# Side-chain swaps in an antibody against a DUF465 protein

The target is a DUF465 domain-containing protein from Candidatus Lambdaproteobacteria: MEAKDRELLKTHRKSNYELDKLAKEHDELEAKISEMEHAKGLSPDDEIRLHKLKKRKLEGRERLEEIFQTLR

The starting antibody Fv, its heavy (HC) and light (LC) chains each numbered sequentially: VH: EVQLQQSGPELVKPGASVKMSCKASGYGAYGAGIHWVKQKPGQGLEWIGFIVLLTGTTKYNEKFKGKATLTSDKSSSTAYMELSSLTSKDSAVYYCARYDTDYSGLDYWGQGTTLTVSS VL: DVLMTQTPLSLPVSLGDQASISCRSSQSLVYSDGNTKLEWYLQKPGQSPKLLIYKVSNRFSGVPDRFSGSGSGTDFTLKISRVEAEDLGVYYCFQSLHLPLTFGGGTKLEIK

Here is the predicted structure of the unmutated complex.
Amino acid sequence: MEAKDRELLKTHRKSNYELDKLAKEHDELEAKISEMEHAKGLSPDDEIRLHKLKKRKLEGRERLEEIFQTLR
Amino acid sequence: EVQLQQSGPELVKPGASVKMSCKASGYGAYGAGIHWVKQKPGQGLEWIGFIVLLTGTTKYNEKFKGKATLTSDKSSSTAYMELSSLTSKDSAVYYCARYDTDYSGLDYWGQGTTLTVSS
Amino acid sequence: DVLMTQTPLSLPVSLGDQASISCRSSQSLVYSDGNTKLEWYLQKPGQSPKLLIYKVSNRFSGVPDRFSGSGSGTDFTLKISRVEAEDLGVYYCFQSLHLPLTFGGGTKLEIK
């Protein structure tokens, strides 16, 4: 996330429910991905789940970018 | 930006314990894995372990099990490391650093906490 | 544990020289997603380490383009095309795949 976008998030997070929700989801996904990437011996199902979590994190960032463009 | 503020220097006697802190602030601080790294004077870096602030999940370098205990207080976004049964070999600078899963790296570091163990 | 071997241990240079630092891991650092979990850090005198390069060859934000990383699997290189005074310090490679995570022994970049 670029520094200018972090400033927009910081400024608007309290007054924008979607921004706050996306920020909280980012924290949850970051925690889970970090735990799984350092877990011992992921199963094939765990590998699929990890991929899905990373995709959800990317989608959240993309949605944040869309909102930032409207806040300019 | 993430900022990591570590507690101040410690001067302690052998056999004591010390608990140092690492406060994370900024976007992404709550979900962060906080890694701890030891550096003895004039020497290289040694990985101790990590804690995920949000969940309290820990992983340790086996060399530091029984020496280091990692805890967190997610309400204050603060990670703690307690070092027990201190000897002169524990004298070092201890860093905390944030792990970012996009970079797969330690992108922000605290300023370090200097521990001196002397009789 | 994965052993990370850096060479040289000390690298004296003149300003403007090219510098090259080698890092070898005792195990492959390629993760199942195809990414290679190898990073480079610089610790300037009196400072905390800072991330320079992640995933072998990607420069972290704000890192000048005179820094480049390359390599594959177990053999990695950091190059500095034109050394500046601000580049002096100790460089560490780091593997972030296998527990325990491990640093290389460091390479001190210093003026002749």

Every structure and binding effect here is computed, not measured in a laboratory.

## Around target A31 and H38

Problem: In the starting design, our template, HC G31 makes a backbone-to-backbone hydrogen bond with target A31, and LC K37 forms a salt bridge with target E37. Should HC G31I with LC K37H be considered a predicted downgrade?

Solution: Yes, a large one, with no reliable bound arrangement. Isoleucine may crowd the close backbone approach, and histidine probably weakens the charge pairing. Either swap could be responsible.

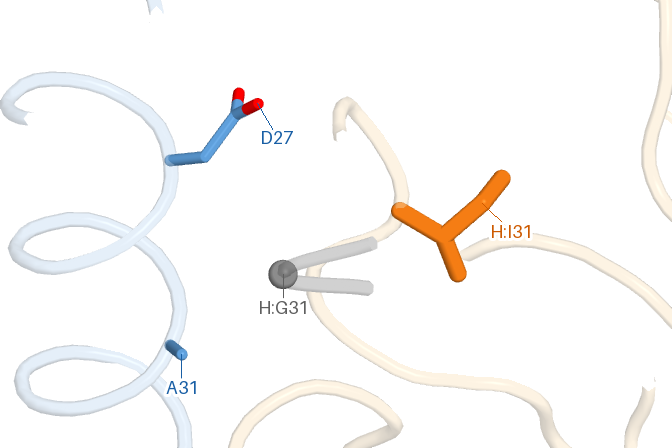
HC G31I near target D27 and A31, with the old side chain gray, the new one orange and target residues blue. These views use one predicted model apiece and draw its polar contacts as dashes; the text goes by what most predictions agree on, which may be fewer bonds.

Problem: LC L99 rests against target H38. Does LC L99Y improve predicted binding, or is it a liability?

Solution: It's a serious liability, and the modelled complex becomes uncertain. Tyrosine can stack with histidine, but this spot may lack room for a ring.

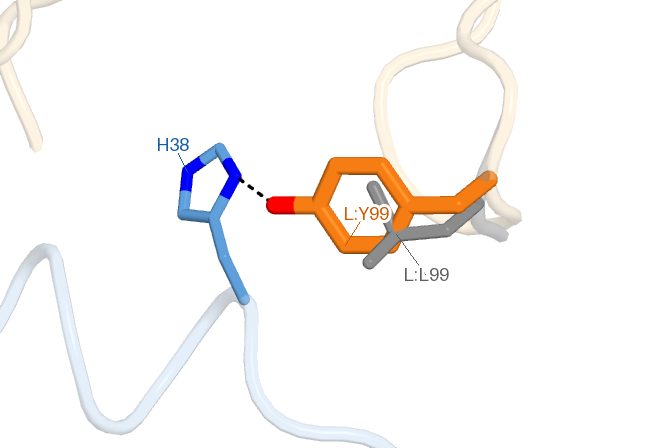
LC L99Y beside target H38.

Problem: HC G31 bonds to the backbone of target A31, while HC D102 pairs with target K57 and R61. Tell me whether HC G31R/D102V leaves predicted binding better or worse.

Solution: Far worse, with no dependable placement on the target. Valine cannot form the aspartate's salt bridges, and arginine adds bulk where the backbones meet. Their effects cannot be separated.

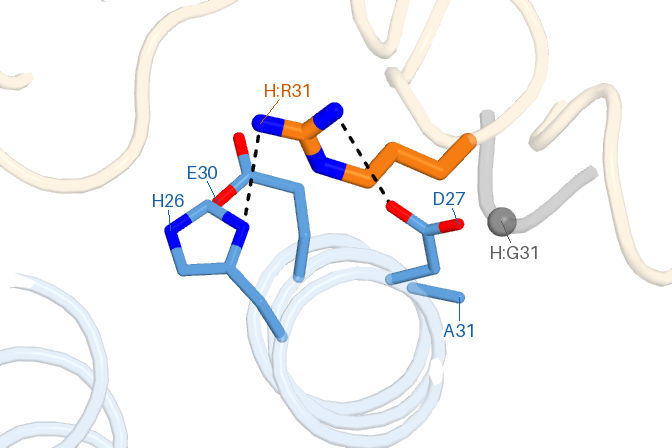
HC G31R near target H26, D27, E30 and A31.

## HC CDR1 and other loops

Problem: HC Y30 lies against target D27. Is the target expected to be bound less tightly after HC Y30R?

Solution: No, more tightly, and this variant becomes the template. Arginine still leans on target D27, but no salt bridge appears, so the contacts alone don't explain the gain. A positive charge plausibly suits this acidic stretch of helix.

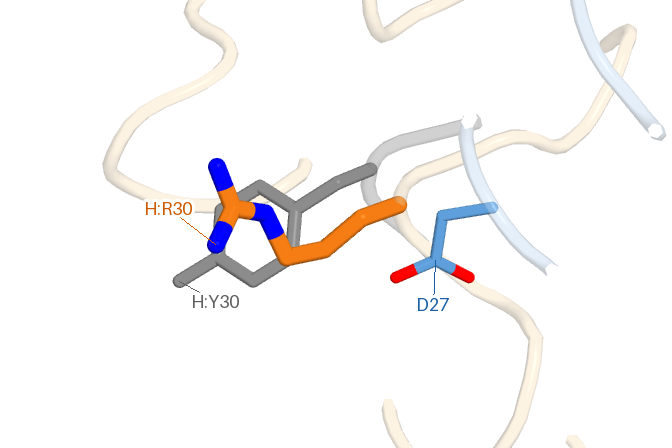
HC Y30R beside target D27.

Problem: HC A29 only grazes target D27. HC T101 hydrogen-bonds to target E30 and K57 and sits against E30, I33 and S34. I'm deciding whether to order HC A29S/T101I. Is it predicted to bind better or worse than the template?

Solution: Much worse, and no convincing complex emerges. Isoleucine may be too bulky for the threonine's place against the helix, though the serine could also contribute.

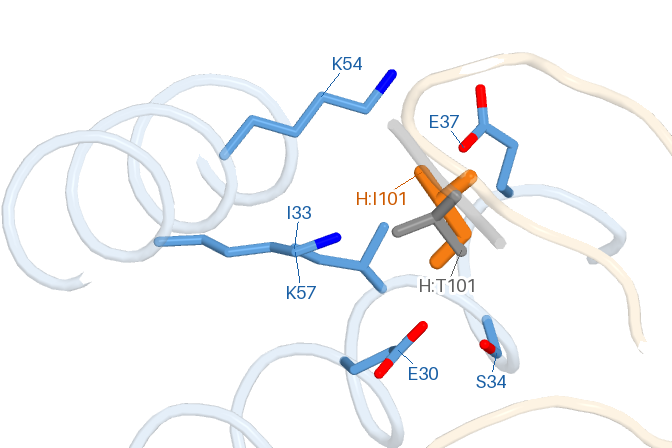
HC T101I among target E30, I33, S34, E37, K54 and K57.

Problem: HC Y27 nestles among target M1, L9, A23, H26 and L64, and LC Y31 touches target L50. Should HC Y27F with LC Y31R count as a predicted downgrade?

Solution: No, an upgrade, and both swaps enter the template. Phenylalanine keeps the tyrosine's neighbours and adds target R6, while arginine forms a salt bridge with target E37 despite the like charge of nearby K54. HC V52 gains target S34, and HC T101 loses its backbone bond to target E30. Shedding a hydroxyl in a largely nonpolar pocket could help, as could the new charge pair, but neither is tested alone.

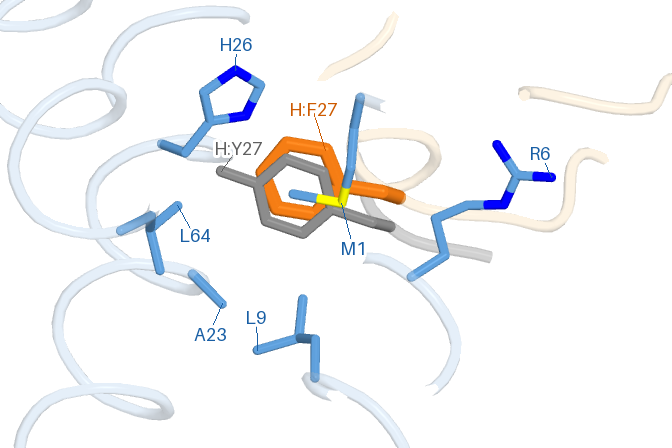
HC Y27F among target M1, R6, L9, A23, H26 and L64.

Problem: HC G33 just brushes target S34. Is HC G33D a predicted improvement or a liability?

Solution: A major liability, leaving no trustworthy binding geometry. There is probably little space here, and aspartate also brings negative charge toward an already acidic helix.

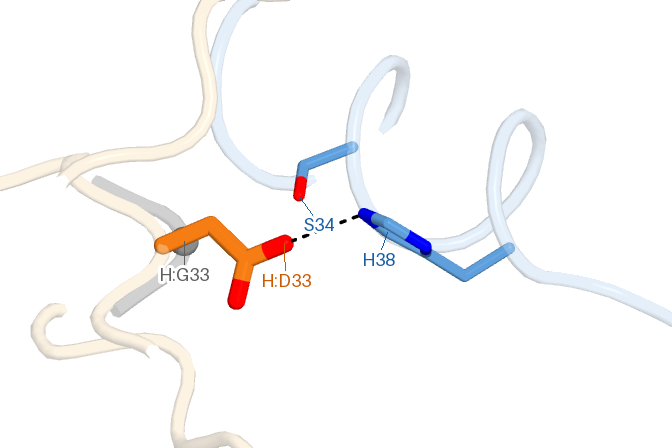
HC G33D near target S34 and H38.

Problem: HC F27 sits among target M1, R6, L9, A23, H26 and L64. Tell me whether HC F27I leaves modelled binding better or worse.

Solution: Worse. Isoleucine reaches only target R6, which HC E1 no longer touches. Being hydrophobic seems insufficient: a short, branched side chain apparently cannot fill the pocket as a flat ring does.

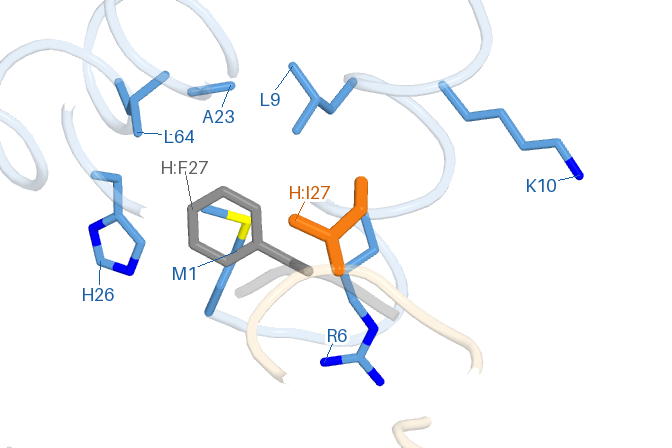
HC F27I with target M1, R6, L9, K10, A23, H26 and L64.

Problem: HC F27 occupies that pocket, and LC R31 pairs with target E37. Is the target expected to be bound less tightly after HC F27Y with LC R31G?

Solution: Yes, less tightly. Tyrosine misses target R6 and L64, and glycine makes no lasting contact. HC T101 regains its backbone bond and LC D33 pairs with target K54, though close to acidic E37. Poorer pocket filling, the missing arginine or both may explain the drop.

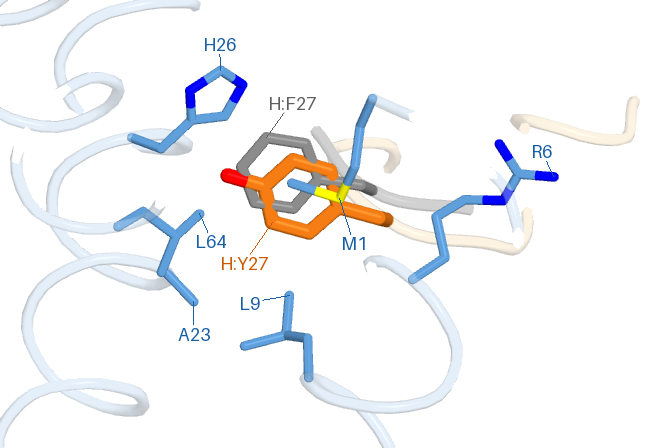
HC F27Y among target M1, R6, L9, A23, H26 and L64.

## The HC loops along the target's helices

Problem: HC T101 hydrogen-bonds to target E30 and K57 and lies against E30 and I33. Before I order HC T101P, is it predicted to bind better or worse?

Solution: Neither, it's about the same, and the template keeps threonine. Proline gives up the hydrogen bonds but fits against target E30, I33 and E37. HC R98 gains a salt bridge with target E30, while LC L99 leaves target H38. The threonine's bonds thus look replaceable, perhaps provided the substitute is compact.

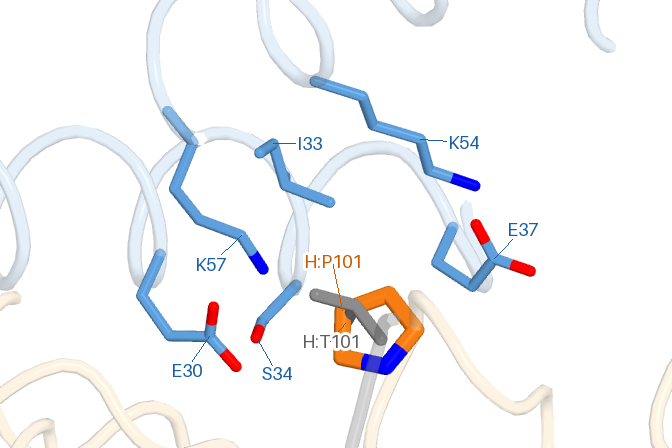
HC T101P among target E30, I33, S34, E37, K54 and K57.

Problem: HC L54, in CDR2, covers target E28 and A31. Should HC L54P be considered a predicted downgrade?

Solution: Yes, a downgrade. Proline retains target A31 but loses E28, although HC T101 recovers its backbone bond to target E30. Leucine's longer nonpolar reach probably matters, and proline may also strain the loop.

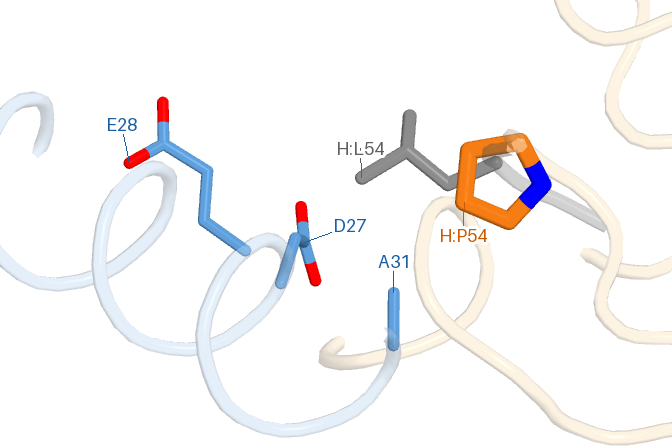
HC L54P near target D27, E28 and A31.

Problem: HC F27 fills the pocket by target L9 and H26, and HC G31 bonds to the backbone of target A31. Does HC F27L/G31P help predicted binding, or is it a liability?

Solution: It's a severe liability, and the model finds no credible way to dock the antibody. Leucine removes the ring, while proline lacks a backbone NH and restricts the loop. Every replacement of HC G31 so far accompanies a collapse, but always alongside another swap.

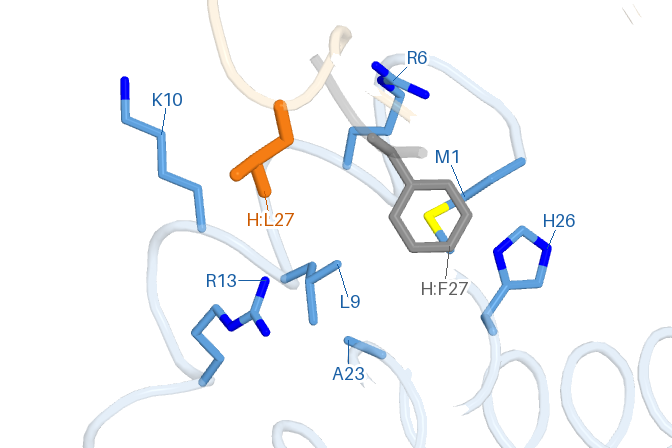
HC F27L with target M1, R6, L9, K10, R13, A23 and H26.

## The LC loops and HC CDR1 and CDR2

Problem: HC A29 is in slight contact with target D27, and LC L99 adjoins target H38. Tell me whether HC A29D with LC L99W leaves predicted binding better or worse.

Solution: Far worse, although aspartate gains a salt bridge with target R6 and tryptophan still touches target H38. HC F27 loses target R6 and A23, and HC R98 now sits near the like-charged target R6. A shifted fit may outweigh the new contacts. Crowding at LC 99 would agree with the tyrosine result, but the aspartate may share the blame.

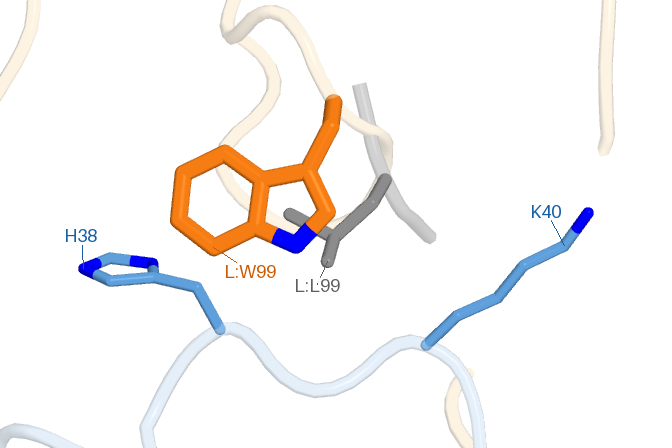
LC L99W near target H38 and K40.

Problem: HC F27 spans the pocket around target L9, and LC R31 pairs with target E37. Is the target expected to be held less tightly after HC F27L with LC R31E?

Solution: Yes, less tightly. Leucine touches only target L9, glutamate faces the like charge of target E37, and HC R30 slips off target D27. An underfilled pocket and charge repulsion are both plausible causes.

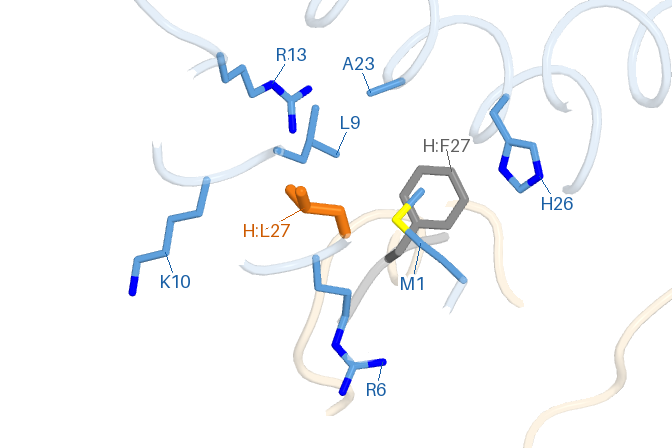
HC F27L with target M1, R6, L9, K10, R13, A23 and H26.

Problem: HC F50 meets target H38, and HC L54 covers target E28 and A31. I'm considering ordering HC F50Y/L54E. Is it predicted to bind better or worse?

Solution: Worse; predicted binding drops. Tyrosine keeps target H38, but glutamate holds only target A31. The LC R31 salt bridge and the LC L99 contact disappear, despite new HC contacts with target S34 and E37. Like proline, glutamate loses target E28, here perhaps through repulsion, though the tyrosine's share is unknown.

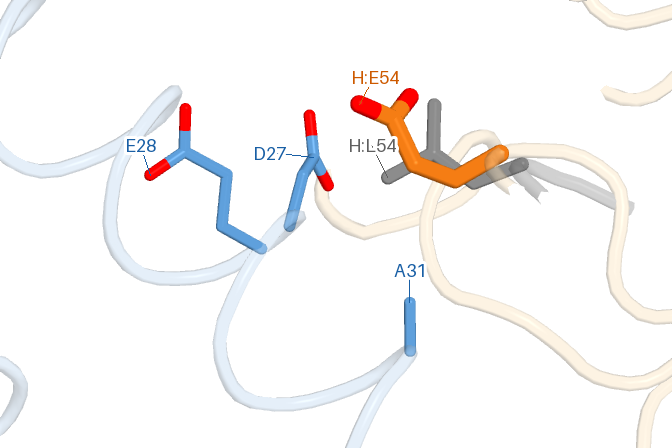
HC L54E near target D27, E28 and A31.

Problem: LC S32 hydrogen-bonds to target E47, and LC S96 only skims target H38. Should LC S32H/S96N be considered a predicted downgrade?

Solution: No, an upgrade, and both swaps are kept. Histidine lies against target E47, and asparagine hydrogen-bonds to target H38. HC Y99 gains target S34 and a hydrogen bond to E37, and HC T101 regains its backbone bond, while HC V52 leaves target S34 and LC L99 leaves H38. The longer polar side chains may bridge their gaps better, but the credit cannot be divided.

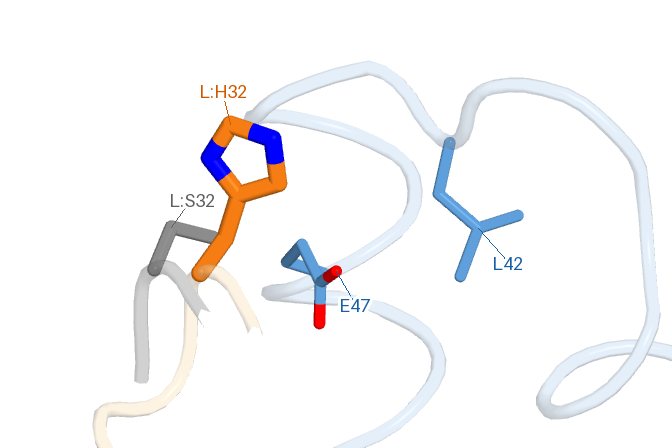
LC S32H near target L42 and E47.

## What the target wants

The best design carries HC Y27F/Y30R and LC Y31R/S32H/S96N. Its predicted binding is far better than at the start, and its interface is modelled with moderate confidence.

Final sequence: VH: EVQLQQSGPELVKPGASVKMSCKASGFGARGAGIHWVKQKPGQGLEWIGFIVLLTGTTKYNEKFKGKATLTSDKSSSTAYMELSSLTSKDSAVYYCARYDTDYSGLDYWGQGTTLTVSS VL: DVLMTQTPLSLPVSLGDQASISCRSSQSLVRHDGNTKLEWYLQKPGQSPKLLIYKVSNRFSGVPDRFSGSGSGTDFTLKISRVEAEDLGVYYCFQNLHLPLTFGGGTKLEIK

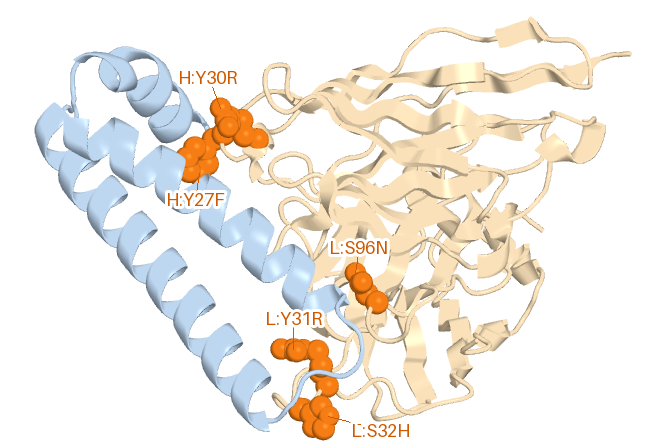
The final complex, with the target pale blue, the binder pale orange and side chains that differ from the start as orange spheres.

The predictions favor an aromatic ring at HC 27, with phenylalanine filling the pocket of target M1, R6, L9, A23, H26 and L64. Along the acidic helix, they favor arginine at HC 30, leucine at HC 54, glycine at HC 33 and probably 31, and a compact residue at HC 101. HC T55 and T57 hydrogen-bond to target E35, and HC D102 pairs with target K57 and R61, though none of these is tested alone.

Target H38 is surrounded by HC H35, F50 and Y99 and LC L101, with LC N96 supplying a hydrogen bond. The favored design also has histidine at LC 32 and arginine at LC 31, whose salt bridge ends up with target E47 rather than E37.

The predictions argue against aliphatic replacements at HC 27, aromatic rings at LC 99, proline at HC 54 and bulk at the close-fitting glycines. Added negative charge facing the target's acidic residues also looks unpromising.